# A nanobody against a phage protein

The surface covered on the target, a phage protein, had two main parts: a largely helical stretch near the start of the chain, with hydrophobic side chains between charged ones, and a mostly loop segment near its end. The binder was a 125-residue nanobody, numbered sequentially. Nothing was measured at the bench; all structures and effects on binding were computed.

Target sequence, possibly one domain of the protein: MSQLTSLTDFLIASMPKRAMQGFDSQMDEITFIPAQRDIGLGQYRIAVIRYNAVLTWERYPYREHDPKILMTLLMAWLSEDASGLLEETGLESELPEFDIDIIDQDTAIVVVTLPLADALDLIPDKDGPIPFDGQRWRLAAPDIWQADEVTVIPRTEGQA

Starting binder: EVQLVESGGGLVQPGGSLRLSCAASRFTDDIAFMYWVRQAPGKGLEWVSEINLLLGSTKYPDSVKGRFTISRDNAKNTLYLQMNSLRPEDTAVYYCAAREYGTYGPSSAGYFDYRGQGTLVTVSS

This is the structural model for those sequences.
Amino acid sequence: MSQLTSLTDFLIASMPKRAMQGFDSQMDEITFIPAQRDIGLGQYRIAVIRYNAVLTWERYPYREHDPKILMTLLMAWLSEDASGLLEETGLESELPEFDIDIIDQDTAIVVVTLPLADALDLIPDKDGPIPFDGQRWRLAAPDIWQADEVTVIPRTEGQA
Amino acid sequence: EVQLVESGGGLVQPGGSLRLSCAASRFTDDIAFMYWVRQAPGKGLEWVSEINLLLGSTKYPDSVKGRFTISRDNAKNTLYLQMNSLRPEDTAVYYCAAREYGTYGPSSAGYFDYRGQGTLVTVSS
């Protein structure tokens, strides 16, 4: 759906439950970048949106999960920008901003801000909700997560 | 140990609807994501729906977006997949799956902590 959803899913899958308690995310200052073009296969990009992603942890357990691990995870995610949109829009050089405020001996408030972008791509669809250029369209879903193979490790087969 | 049991599969005509259910023995606090995945005859597994249990967000590939809806019933420990406007290419065994927090990131190839036995959906006239 969005780069923000991709990022937050990545963090949840990569961090322990205690580190994700009190976590919230939002999009701020959504603006449009003109990027109308034919993208092939009958599809059309009508715009790119740019926004400030704001990630907030109200009670980050900094003694149990080093904030440098979170910083490293964010940089790892950014370096593997699968969409290419951050590079294409020139946002690749805008790095995350961290604000860490220790509130007691166990917890901190952590706020992370970074710019993200999403394409608004149109797929021809005669029953679609979007009228444009004399025909009807639907929004493209984000790129499909594809695995050549899905692995399930049985929980009952011994010791890890 | 989480056990997942799927039900609701069957034979349906093109354009029809089915609702799949996945009963979990328990939803532990350690489960971060639940999924529906499918495997068509002679093909690999394809991800068809995800729900993020922390944030409540849902995700679908283009092949099913607008036709399939994932949801859950908090009180019954049950995950659902509502499938509408079914097509012959939707014929597959459908599996319910789950991932715990901290097991690996979204870029990892198809790892799940738990998977059910599957339920067959056949879309044919």

Initially, binder residues Phe33, Leu54, Leu55 and Tyr101 gathered around target Ile12, while the binder's Asp29 and Lys59 formed salt bridges with target Lys17 and Asp9, respectively. CDR3, the third binding loop, reached both parts of the surface. Each design was compared with the parent sequence, meaning the best so far.

## CDR1, CDR2 and the base of CDR3

Glutamate in place of Ser57 in CDR2 left predicted affinity about level, and was not kept. Serine had grazed target Thr5, whereas glutamate brought a negative charge near target Asp9. The binder shifted and its Trp47 lost contact with target Trp145, at no evident net cost.

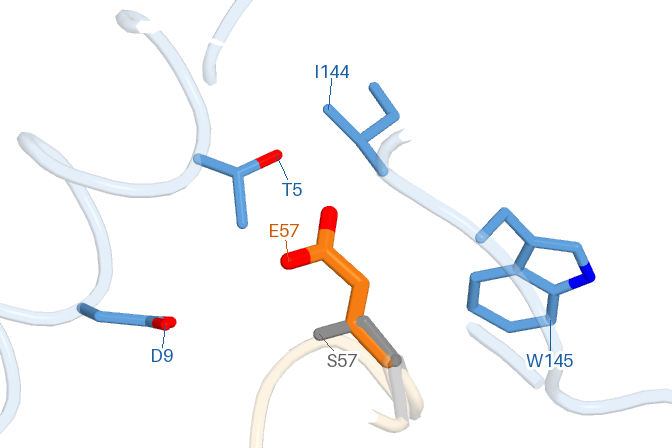
Glutamate (orange) in place of Ser57 (gray) with target Thr5, Asp9 and Trp145 (blue), the old binder overlaid on the new pose. Each close-up shows one of several predicted models, with close polar atoms joined by dashes; the discussion ignores those that don't recur across predictions.

A design with glutamine in place of Asp30, valine in place of Ala32 and methionine in place of Leu54 ranked worse. The two CDR1 residues had only brushed the target, but Leu54 in CDR2 had rested against target Ile12 and Met20. Disturbing that fit may have mattered, though the variant could not be placed reliably.

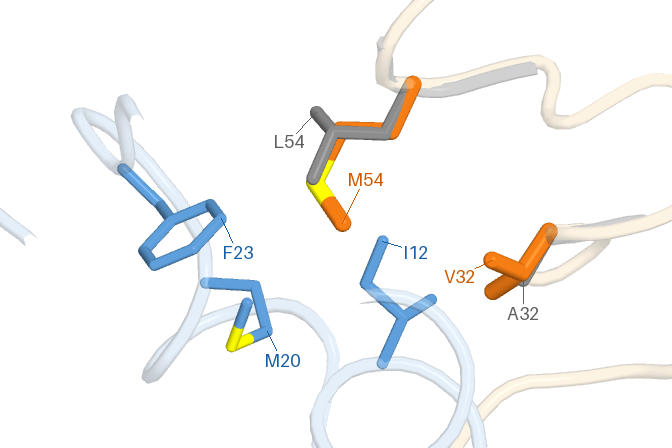
Methionine in place of Leu54 and valine in place of Ala32, overlaid on the earlier pose with target Ile12, Met20 and Phe23.

With glutamate in place of Ser57, valine in place of Gly105 and asparagine in place of Asp113, the modelled interface improved. Glu57 again lay near target Asp9. In CDR3, position 105 still had no stable partner, position 113 moved its light contact from target Ile153 and Arg155 to Val152 and Ile153, and Tyr104 gained packing against target Ala13. Since Glu57 alone had been neutral, the CDR3 changes probably contributed. All three entered the parent sequence.

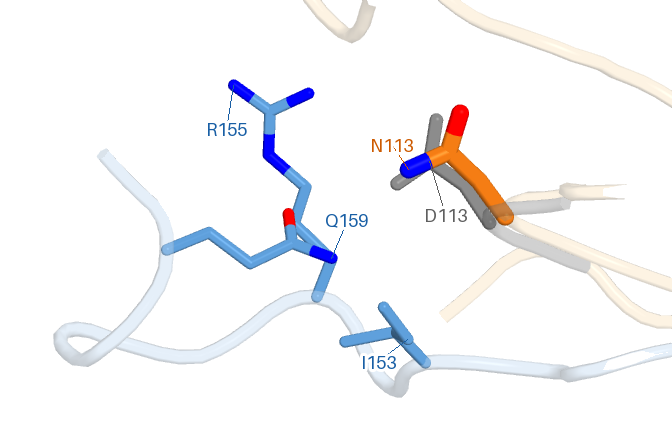
Asparagine in place of Asp113, with target Ile153, Arg155 and Gln159.

## The CDR3 backbone and its surroundings

Predicted affinity fell sharply with valine in place of Lys59, phenylalanine in place of Gly102 and methionine in place of Thr103. Lys59 had paired with target Asp9, while the Gly102 backbone had hydrogen-bonded to target Ile12, Ala13 and Met15, and that of Thr103 to Ala13. No dependable pose emerged. Valine cannot form a salt bridge, and a ring replacing glycine may have obstructed the close backbone approach.

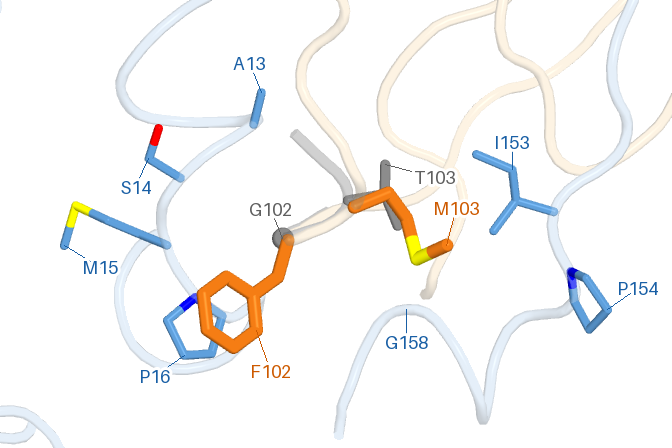
Phenylalanine in place of Gly102 and methionine in place of Thr103, with target Ala13, Ser14, Met15 and Pro16.

Threonine in place of Arg99 in CDR3 was predicted to improve binding and was carried forward. Arginine had only skimmed target Ala13, and threonine made no lasting contact. Binder Lys59 and Tyr104 even lost their packing against target Thr5 and Ala13, respectively, so the contacts did not explain the gain.

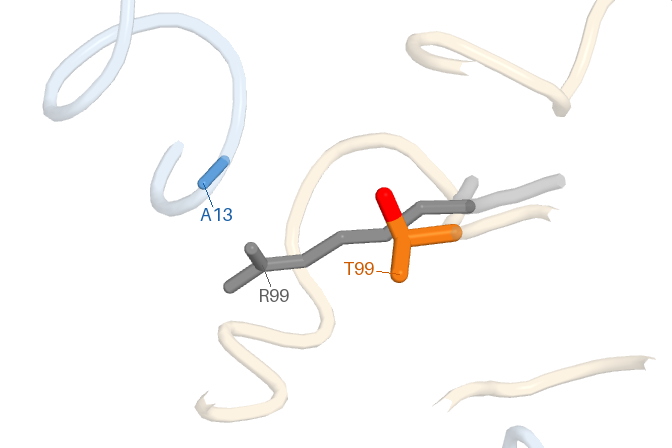
Threonine in place of Arg99, with target Ala13.

Proline in place of Thr103, leucine in place of Phe112 and glutamine in place of Asn113 together ranked far worse. All three original residues had hydrogen-bonded to the target backbone, and Phe112 had also lain against target Trp145 and Val150. Proline lacks an amide hydrogen and leucine offers less surface than phenylalanine, but with the pose uncertain, both explanations remained conjecture.

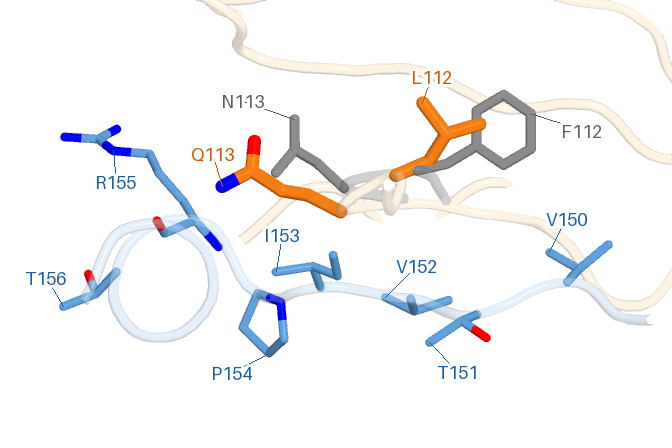
Leucine in place of Phe112 and glutamine in place of Asn113, overlaid on the earlier pose with target Val150 through Thr156.

## Around target Asp9 and Ile12

Predicted affinity rose with glutamine in place of Asp30, aspartate in place of Glu50 and leucine in place of Ala109. Glu50 in CDR2 had sat close to target Asp9, and the shorter aspartate stayed clear, plausibly easing repulsion. Gln30 lightly touched target Lys17, as Leu109 in CDR3 did target Glu149 and Thr151, while binder Asp29 lost its packing against Lys17. The changes joined the parent sequence together, their separate shares unknown.

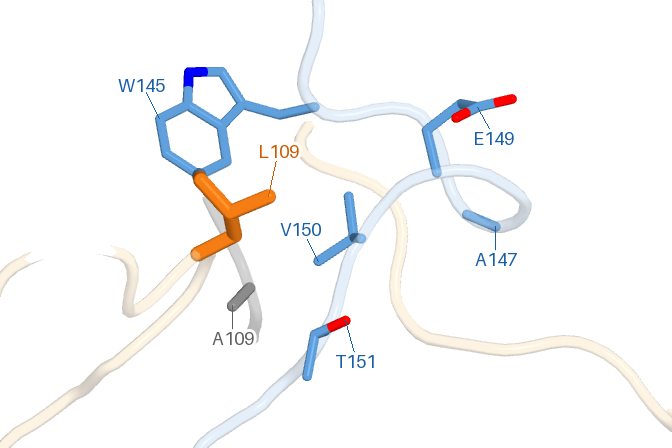
Leucine in place of Ala109, with target Trp145, Ala147, Glu149 and Thr151.

Combining phenylalanine in place of Leu54, tryptophan in place of Tyr101 and phenylalanine in place of Tyr111 made the modelled interface deteriorate markedly. Position 54 kept its partners, and Phe111 added target Thr151 to Ile153. Trp101 lost target Pro16 but gained a backbone hydrogen bond to target Arg155. Binder Leu55 came away from target Phe23, suggesting that larger rings may have crowded the hydrophobic patch.

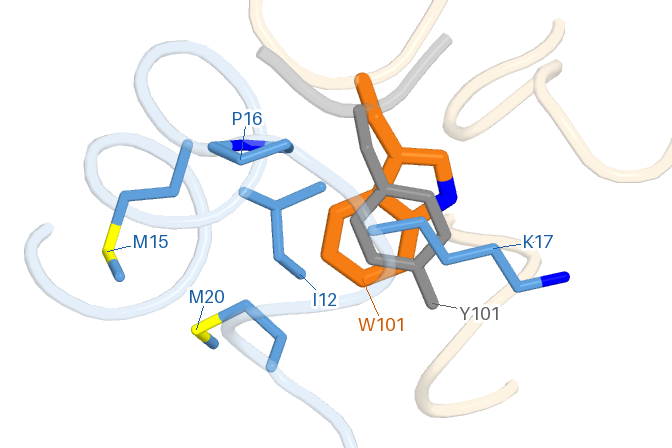
Tryptophan in place of Tyr101, with target Ile12, Pro16, Lys17 and Met20.

## Aromatic residues of CDR3 and CDR1

Lysine in place of Tyr114, at the end of CDR3, was predicted to impair binding. Neither residue held a steady contact with the target, yet the binder moved. The tyrosine may have supported the loop from within the nanobody.

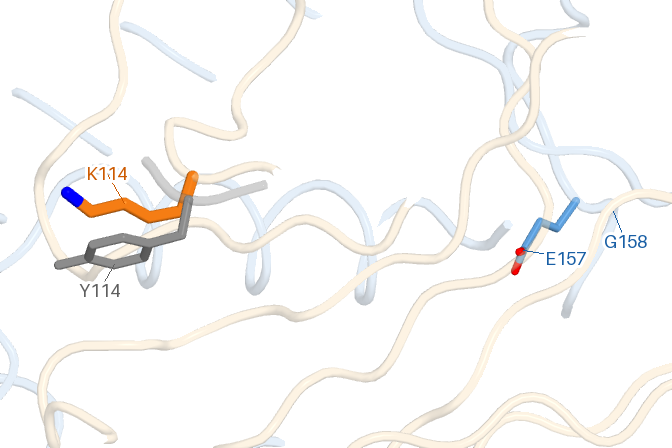
Lysine in place of Tyr114, with target Glu157 and Gly158.

Phenylalanine in place of Tyr104 ranked level with the parent sequence, which was retained. The ring still met target Phe10, and the backbone still bonded to target Ala13. Packing against Ala13 lapsed, as did that of binder Leu55 against target Ile12, but the hydroxyl appeared dispensable.

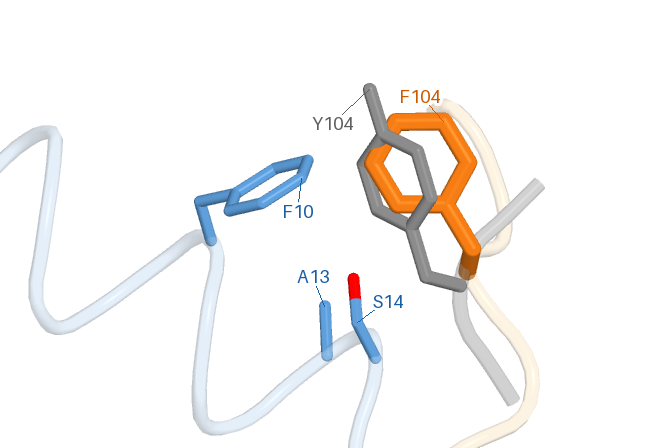
Phenylalanine in place of Tyr104, with target Phe10, Ala13 and Ser14.

A design carrying arginine in place of Phe33, methionine in place of Gly110 and leucine in place of Tyr111 ranked much worse. Phe33 had covered target Asp9 and Ile12, Gly110 had grazed target Trp145 and Val152, and Tyr111 had leaned on target Ile153. The variant had no trustworthy pose; the loss of either ring, or new bulk at the glycine, could have been responsible.

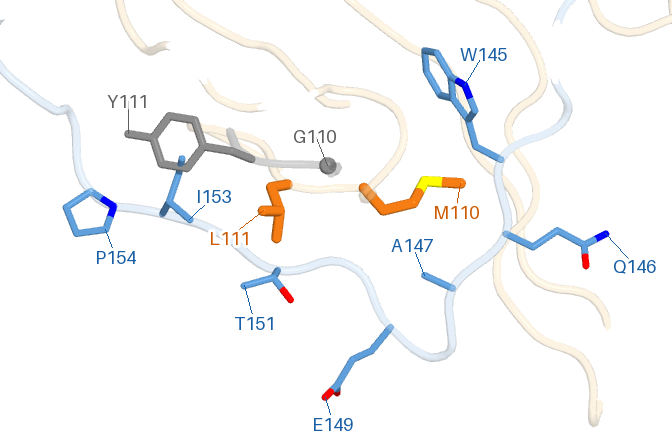
Methionine in place of Gly110 and leucine in place of Tyr111, overlaid on the earlier pose with target Trp145, Thr151 and Ile153.

## Polar positions in CDR2 and CDR3

With tyrosine in place of Lys59, predicted affinity fell steeply. Lysine had touched target Met1 and paired with target Asp9, whereas tyrosine only packed against target Thr5. The pose shifted, taking binder Leu55 off target Ile12 and Phe23. Although binder Glu57 also left the like charge of Asp9, that did not compensate, suggesting that the salt bridge had anchored CDR2.

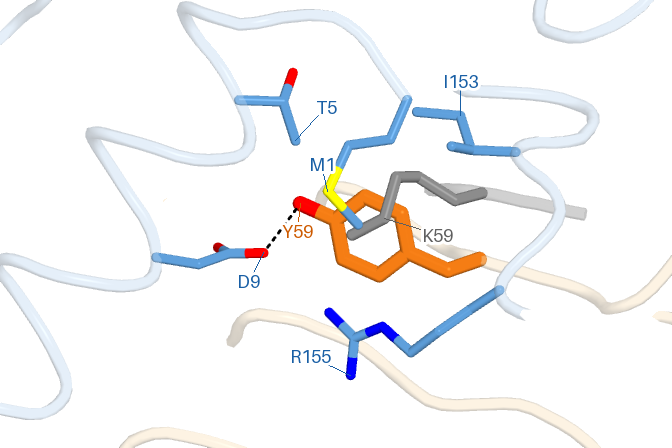
Tyrosine in place of Lys59, with target Met1, Thr5 and Asp9.

Valine in place of Thr103, alanine in place of Leu109 and aspartate in place of Asn113 were predicted to impair binding severely. Binder positions 103 and 104 lost their backbone hydrogen bonds to target Ala13, Tyr104 left target Phe10, and Leu55 left target Ile12. Asp113 made only glancing contacts. New packing of binder Ala109 and Phe112 against target Trp145 apparently could not offset the looser hold on the helix.

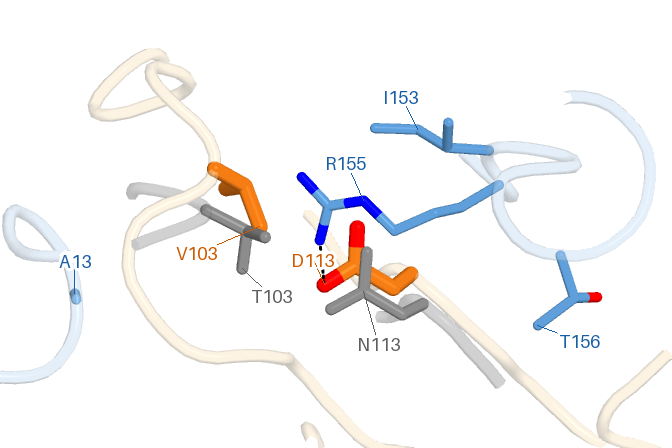
Aspartate in place of Asn113 and valine in place of Thr103, with target Ala13, Ile153 and Arg155.

The modelled interface deteriorated with asparagine in place of Tyr114. As with lysine, the pose shifted although the position had no stable target partner. A similar result from charged and neutral replacements pointed to an indirect role for the tyrosine.

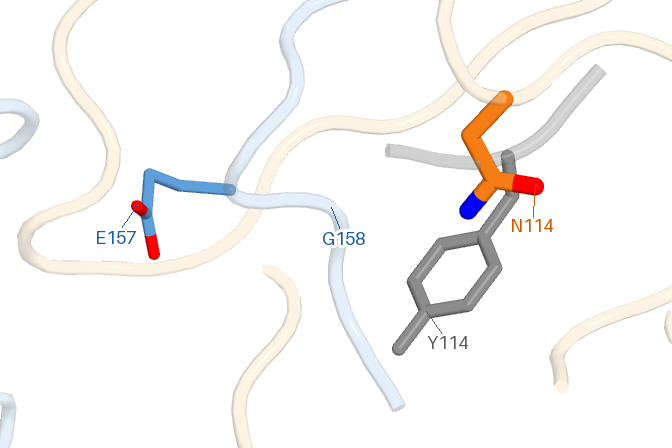
Asparagine in place of Tyr114, with target Glu157 and Gly158.

## The hydrophobic patch and the periphery

Glutamine in place of Asp29, asparagine in place of Leu55 and tryptophan in place of Tyr111 brought a large fall in predicted affinity. The changes removed the charge that had paired with target Lys17, made a contact with target Ile12 and Phe23 polar, and enlarged the ring beside target Ile153. Any of these could have hurt, and the binder's placement was too uncertain to say more.

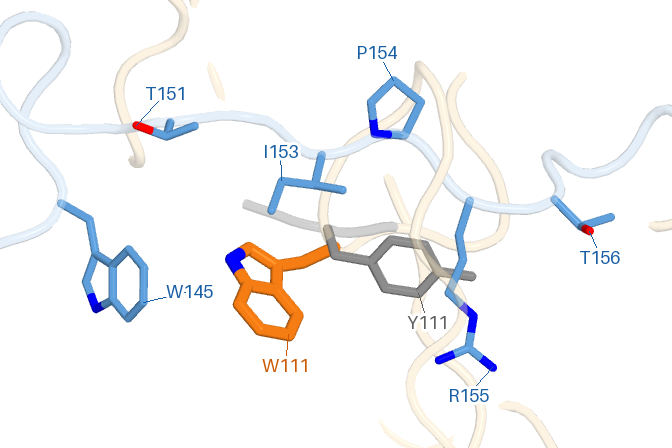
Tryptophan in place of Tyr111, overlaid on the earlier pose with target Trp145, Thr151 and Ile153.

Tryptophan in place of Leu54 ranked far worse. Leucine had nestled among target Ile12, Met20 and Phe23, and no convincing pose was found with tryptophan. The site seemed to suit leucine's compact, branched shape, consistent with the earlier designs containing methionine or phenylalanine there.

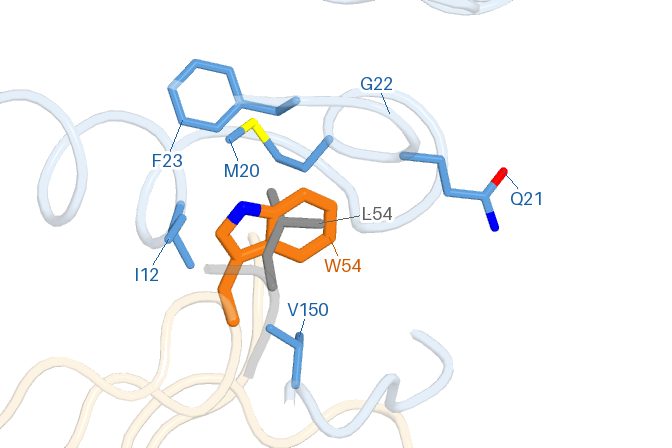
Tryptophan in place of Leu54, with target Ile12, Met20 and Phe23.

Glutamine in place of Val105 left predicted binding essentially unchanged and was not adopted. Neither side chain engaged the target consistently, which may explain why this CDR3 position accepted both.

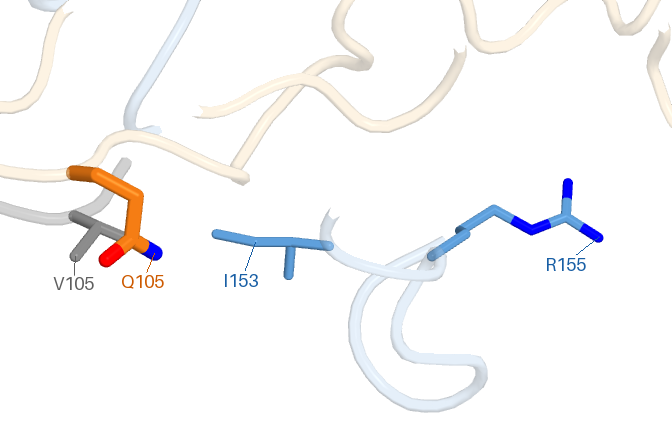
Glutamine in place of Val105, with target Ile153 and Arg155.

## The whole interface

The best design carried Gln30, Asp50, Glu57, Thr99, Val105, Leu109 and Asn113. It ranked far better than the starting binder, and its interface was predicted with moderate confidence.

Final binder: EVQLVESGGGLVQPGGSLRLSCAASRFTDQIAFMYWVRQAPGKGLEWVSDINLLLGETKYPDSVKGRFTISRDNAKNTLYLQMNSLRPEDTAVYYCAATEYGTYVPSSLGYFNYRGQGTLVTVSS

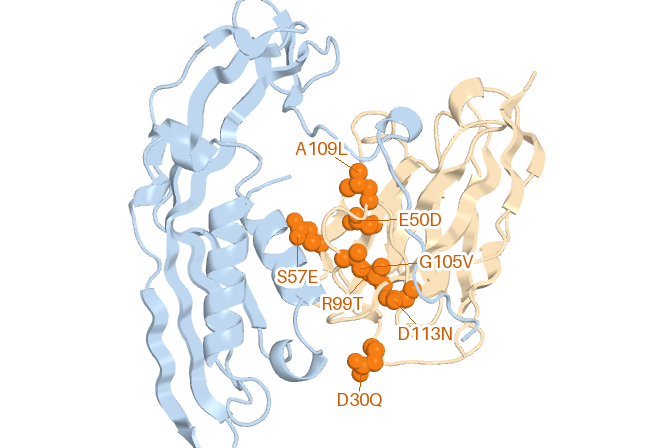
The final complex, with the target pale blue, the binder pale orange and side chains that differ from the start as orange spheres.

The predictions favored a closely fitted hydrophobic cover over target Ile12, Met20 and Phe23, supplied by leucines at binder positions 54 and 55 and the rings of Phe33 and Tyr101. Complementary charges flanked it, with binder Lys59 facing target Asp9 and binder Asp29 facing target Lys17. In CDR3, the favored arrangement kept the backbone of Gly102, Thr103 and Tyr104 bonded to target Ala13, with either tyrosine or phenylalanine at 104 and with Tyr111 against target Ile153. Single changes supported the importance of Leu54 and Lys59; the case for the others rested on contacts and combined changes.

The predicted gains came from changes around this core, possibly including the withdrawal of binder position 50's negative charge from target Asp9. The predictions argued against large rings at binder position 54, giving up the lysine at 59, disturbing the CDR3 backbone pairing, and putting lysine or asparagine in place of Tyr114, which mattered even without a steady contact.